An isoleucine on a loop of sulredoxin, a protein from Methanomassiliicoccales, offered a nonpolar foothold just past the end of a β-strand. This site was the target for a series of variants of an 88-residue minibinder. All structures and changes in binding described here were computed, and none was measured.

Target sequence: MVKTVVCLTSEVLPGSMRSVEVIGRSVLVVNVEGTFYAIDGICSHGLADLSRGKLEGHILQCPRHEARFDVRNGKVLSGPVAIEGRAWDLRTYPVFVEKGCLTVDV

Starting binder: MEMAEVEDKELGVKVRIYKSEDDNGEPYFSALYDDGKPIITHPFSAEVKTAEEVYELVKEYMSPKRLERFWKLLKEIYKSEEMKKLLQ

Co-folded model of the target and the binder:
Amino acid sequence: MVKTVVCLTSEVLPGSMRSVEVIGRSVLVVNVEGTFYAIDGICSHGLADLSRGKLEGHILQCPRHEARFDVRNGKVLSGPVAIEGRAWDLRTYPVFVEKGCLTVDV
Amino acid sequence: MEMAEVEDKELGVKVRIYKSEDDNGEPYFSALYDDGKPIITHPFSAEVKTAEEVYELVKEYMSPKRLERFWKLLKEIYKSEEMKKLLQ
């Protein structure tokens, strides 16, 4: 696990998300009503960039095959449209907020 | 958070160096490149002192075009008063 500063909190507004590469690993930082979460940035089903998905509350829908994830814990909520169970839970990463900066432990 | 930043506003590119503390209270740094695409960030230890050393750590994670812009701004940040303060 490696701690790395990824951005300022002001750069990820509530309801928004930001894609970051930390030592080559794709991570998605998500702001859900003022609480920050960090998950794998690549959809477990089809290698889609989750930053291009739809975020409604804490539910993130993958842009390719519409798998849905709870960003707070990485849990898959529903699989891709055509194939049930082909998406797996996303890895989550500890997020720290300190003096207006976001740090992720990857 | 202590940081140094240089921006090229015409290109919409910035480089930042953050100074932080690890779990043991020891300083470490994070080099960040932001051009409106996925942010690239890489930590480095306090033993790393020069722009050249940071460049060597990050270069494998960047396309040639992004790397060229990163290097230009990284050299500028290492000359700044803010960066001198971070390294103290």

In the starting model, the binder's fourth strand paired with the target backbone from Ser19 to that isoleucine, Ile23. Its second and third strands lay against the target from Lys3 to Leu8, and salt bridges reached target Lys3, Glu11 and Arg18. This design served as the first lead.

Together, Y18M, D34N and I39F in the binder were predicted to weaken binding. Phe39 on the fourth strand extended its reach to target Cys7 and Glu11, but Met18 on the second lost touch with target Cys101, and neutral Asn34 on the third gave up the salt bridge to target Arg18. The losses may have outweighed the added packing.

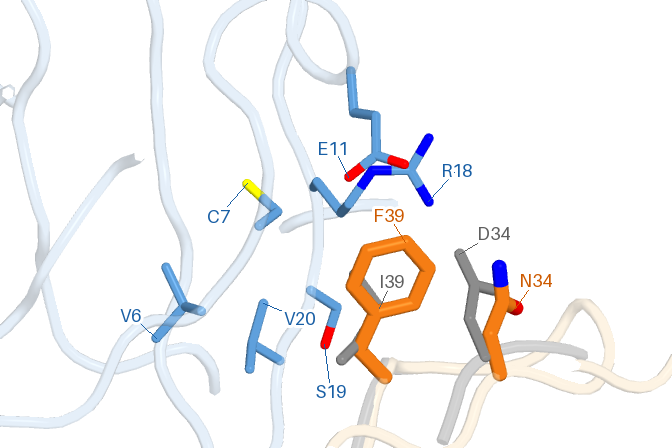
I39F and D34N near target Cys7, Glu11 and Arg18, with old side chains gray, new ones orange and target residues blue. Each close-up shows one of several predicted models, with close polar atoms joined by dashes; the description keeps to bonds found in a majority of the models.

According to the prediction, L32K made the binder far worse at holding the target. Leu32, on the binder's third strand, had only grazed target Val6 and Cys7, yet with lysine no reliable complex emerged. A charge was probably costly beside that nonpolar surface.

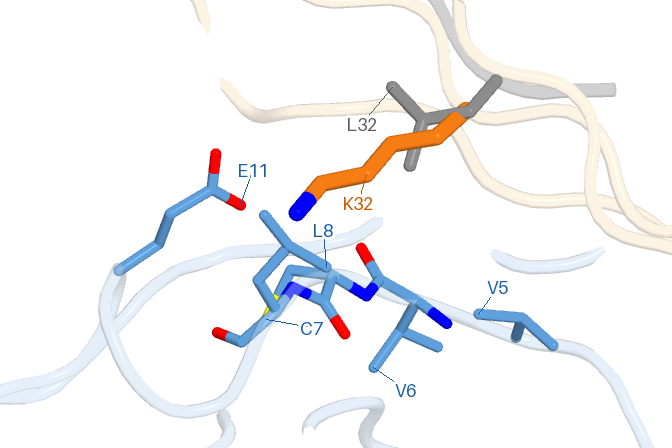
L32K, overlaid on the lead's pose, beside target Val6 and Cys7.

Modelled binding after S30L, T41A and H42V was much weaker, and the variant could not be placed with confidence. Binder Ser30 and Thr41 had both hydrogen-bonded to the backbone of target Val5, while His42 lay against target Ile23. Both hydroxyls were now gone, although no single mutation could be blamed.

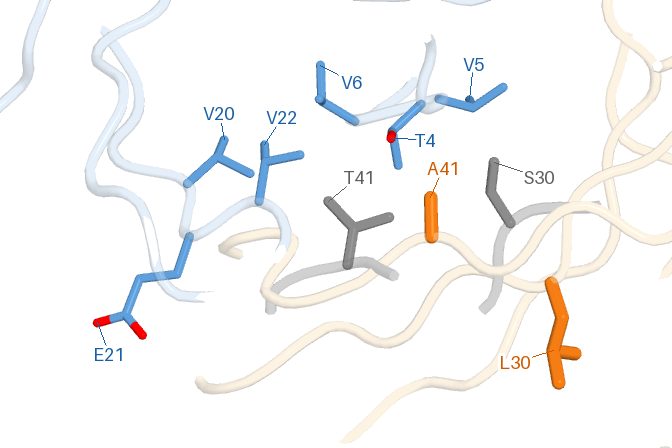
T41A and S30L, overlaid on the lead's pose, near target Val5, Val6 and Val22.

With S20A, I39E and P43Y, binding was likely to be far poorer. Binder Ser20 had scarcely met target Val5, whereas Ile39 had rested on target Arg18 and Val20, and Pro43 on target Val2, Thr4 and Ile23. Adding a charge and a bulky ring to these fourth-strand contacts may explain why no convincing arrangement was found.

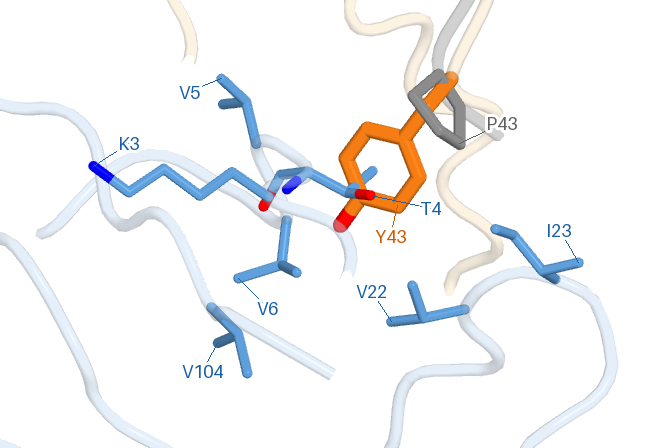
P43Y, overlaid on the lead's pose, near target Thr4, Val22 and Ile23.

For R16H, Y28H and D34E, the predicted call was sharply reduced binding. Binder Arg16 had touched target Leu8 and paired with Glu11, binder Tyr28 had lain along target Lys3, and binder Asp34 had paired with target Arg18. The new geometry was uncertain, but a shorter, mostly neutral histidine would be a poor substitute in arginine's salt bridge.

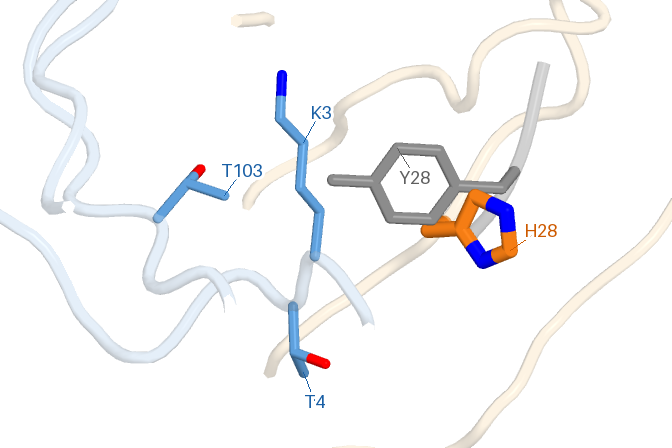
Y28H, overlaid on the lead's pose, beside target Lys3, Thr4 and Thr103.

S30L, I39Y and T41A rendered the binder much less potent in the model, with no dependable binding mode. The two hydroxyls that had bonded to target Val5 were again removed, and a large ring replaced the isoleucine lying on target Arg18 and Val20. Keeping binder His42 was thus not enough to make this combination tolerable.

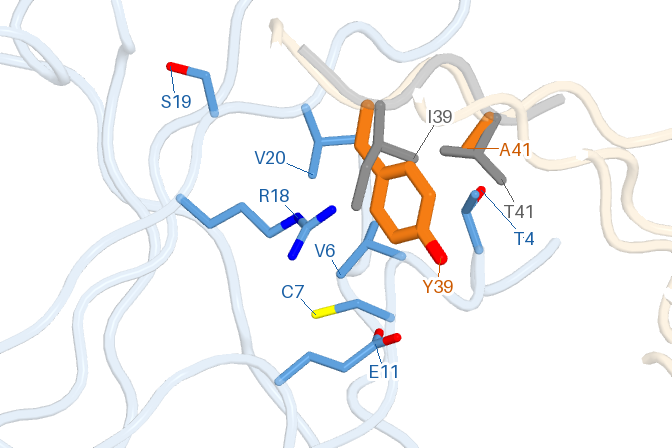
I39Y and T41A among target Val6, Cys7, Arg18 and Val20.

S30E alone was predicted to weaken binding greatly, leaving the binder without a well-defined position. The small third-strand serine had both touched target Val5 and bonded to its backbone. Glutamate is longer, charged and normally unable to donate a side-chain hydrogen bond, and probably could not fill that role.

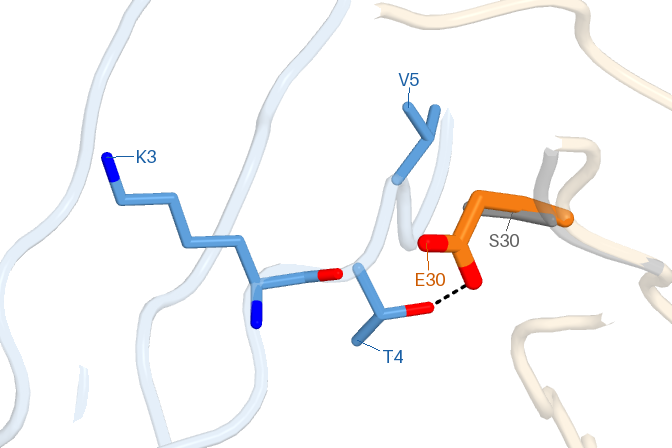
S30E next to target Lys3, Thr4 and Val5.

By the prediction, S20A, P38K and T41P made the binder better at holding the target, and this variant became the current lead. Binder Ala20 remained marginal. In a binder loop, Lys38 kept proline's contact with target Ser19, added a hydrogen bond to it and reached Glu21. Binder Pro41 gave up threonine's hydrogen bonds but added target Val20 to its packing against Thr4, Val6 and Val22. Other contacts shifted too, so the credit belonged to the set.

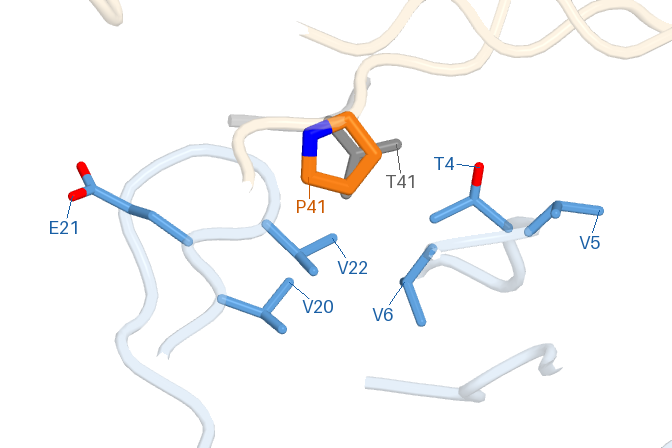
T41P amid target Thr4, Val6, Val20 and Val22.

Computed binding after K14T, K38F and I39K was far weaker than for the new lead, and no trustworthy complex formed. The mutations removed binder Lys14's salt bridge to target Glu11 and the lysine bonded to target Ser19. They also put a positive charge where binder Ile39 had met target Cys7, Arg18 and Val20, perhaps repelling the arginine.

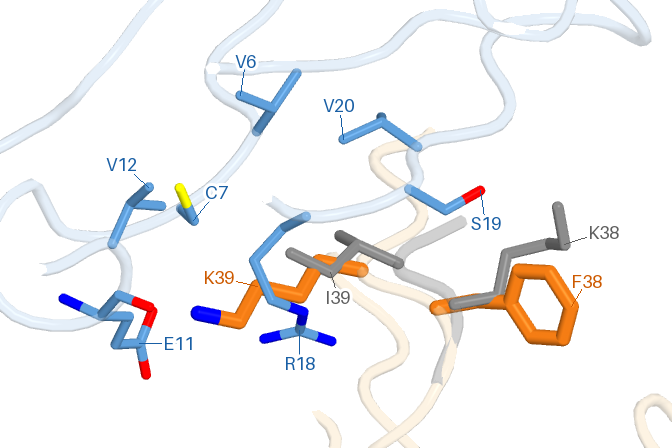
I39K and K38F, overlaid on the lead's pose, near target Arg18, Ser19 and Val20.

With Y61S, binding was likely to be much poorer. Tyr61, on the binder's first helix, had leaned on target Ile23, whereas serine made no lasting contact. The salt bridge from binder Lys14 to target Glu11 was among other losses, suggesting that the ring helped seat the whole binder.

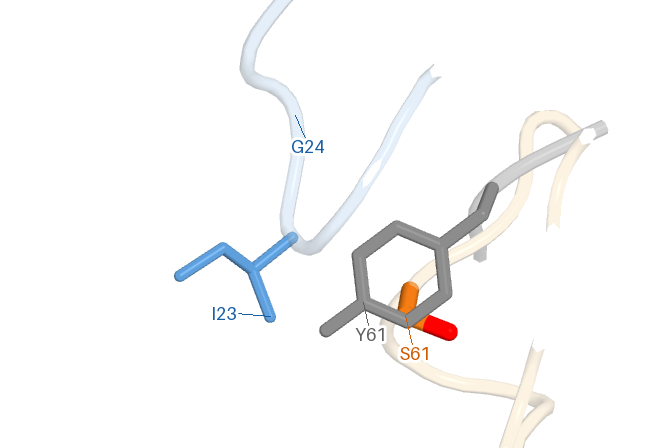
Y61S opposite target Ile23 and Gly24.

For P41A, the predicted call was enhanced binding, and the mutation was carried forward. Proline's packing was lost, but backbone hydrogen bonds to target Glu21 and Ile23 returned. Alanine has the amide hydrogen that proline lacks, so restored strand pairing was a plausible cause. Its presence in two earlier losing variants had evidently been a poor guide to its merits here.

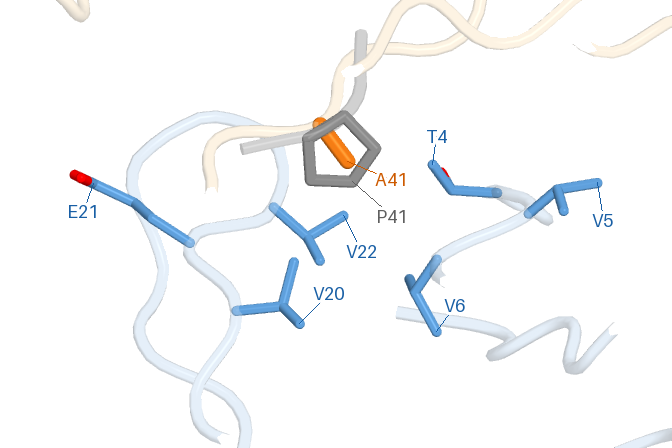
P41A alongside target Val6, Val20, Glu21 and Val22.

A20F, I39N and I40R rendered the binder far less potent in the calculation. Binder Phe20 now reached target Lys3 and Val5, Arg40 formed a salt bridge with target Glu21, and Asn39 hydrogen-bonded to target Val6 and Arg18. However, isoleucine's packing on target Arg18 and Val20 vanished, and binder Asp23 and Tyr28 let go of target Lys3. The new contacts apparently did not repay these losses.

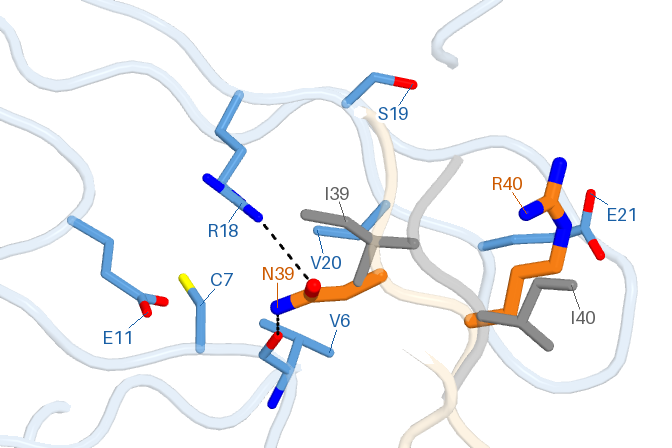
I39N and I40R near target Val6, Arg18, Val20 and Glu21.

L32A was predicted to strengthen binding and joined the current lead. Leucine had by now come to rest on target Val6, which alanine only brushed. Binder Tyr18 picked up Val6, and binder Lys14 and Arg16 regained target Glu11 and Leu8 respectively, although Lys38 lost a salt bridge to target Glu21. The smaller side chain may have let its neighbours settle more closely.

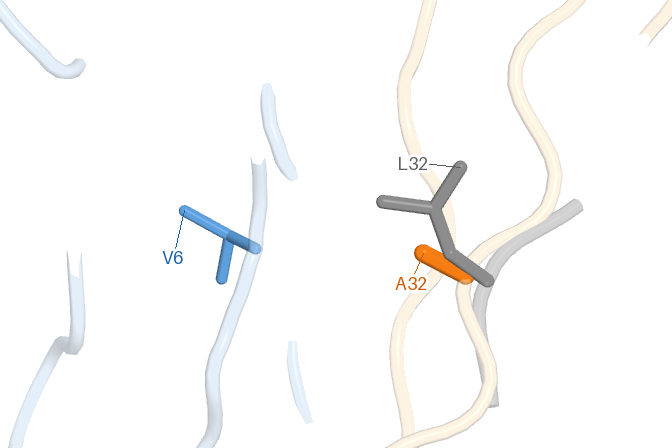
L32A facing target Val6.

According to the prediction, Y18F made the binder hardly better or worse at holding the target, and the lead kept its tyrosine. Either second-strand ring covered target Val5, Val6, Cys7 and Cys101, so the hydroxyl appeared dispensable.

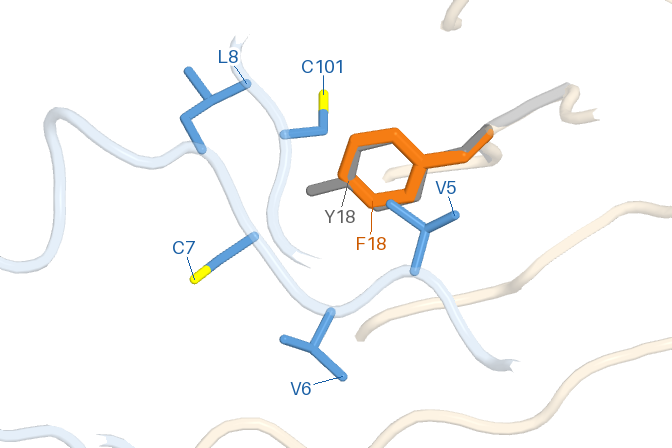
Y18F against target Val5, Val6, Cys7 and Cys101.

Predicted binding after S30E, now made in the current lead, was again far weaker, with no credible placement. Binder Ser30 had still been packed against and bonded to target Val5, and the intervening mutations had seemingly made glutamate no easier to accommodate.

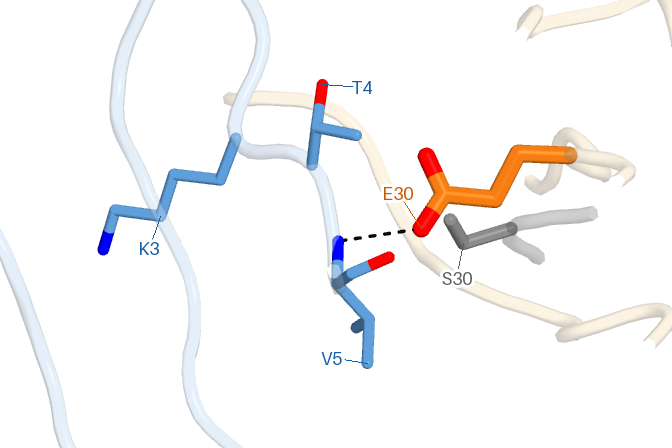
S30E beside target Lys3, Thr4 and Val5.

With I39Y, H42V and P43M, binding was likely to be much poorer. Binder Ile39 had covered target Cys7, Arg18 and Val20, while His42 and Pro43 both met target Ile23. Reshaping both ends of this stretch of the fourth strand may have spoiled its fit, but the model was too uncertain to show how.

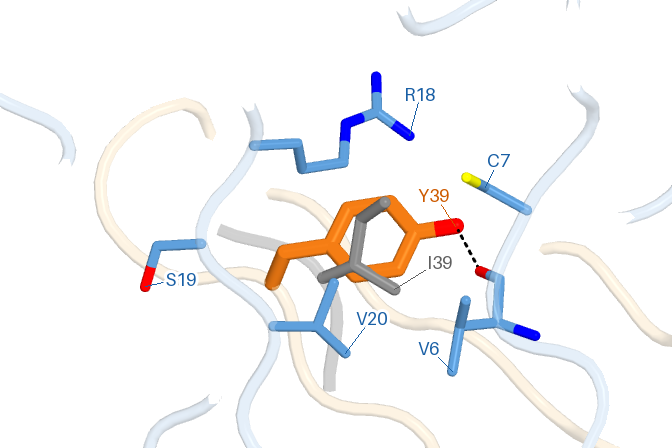
I39Y near target Cys7, Arg18 and Val20.

The best design overall carried S20A, L32A, P38K and T41A relative to the start. Its predicted binding was far better, and its interface was modelled with confidence.

Final binder: MEMAEVEDKELGVKVRIYKAEDDNGEPYFSAAYDDGKKIIAHPFSAEVKTAEEVYELVKEYMSPKRLERFWKLLKEIYKSEEMKKLLQ

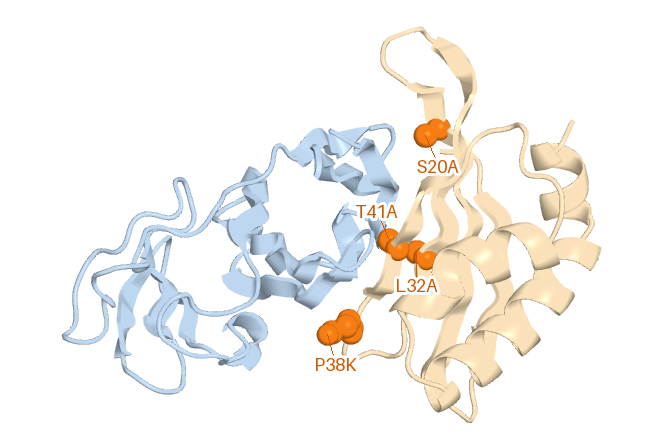
The final complex, with the target pale blue, the binder pale orange and side chains that differ from the start as orange spheres.

The predictions favored a binder strand paired with the target backbone at Ser19, Glu21 and Ile23, with alanine preferred to proline at binder position 41. They also favored small binder residues facing target Val5 and Val6, namely serine at 30 and alanine at 32. Larger binder side chains surrounded these: tyrosine or phenylalanine at 18, Ile39 over target Cys7, Arg18 and Val20, and Tyr61 joining His42 and Pro43 around target Ile23. Complementary charges completed the interface, with binder Lys14 and Arg16 meeting target Glu11, Asp23 meeting target Lys3, and Asp34 meeting target Arg18. The clearest things to avoid in the binder were glutamate at 30, lysine at 32 and trimming the ring at 61 to serine. Every replacement of Ile39 also fared worse, though always in company with other mutations.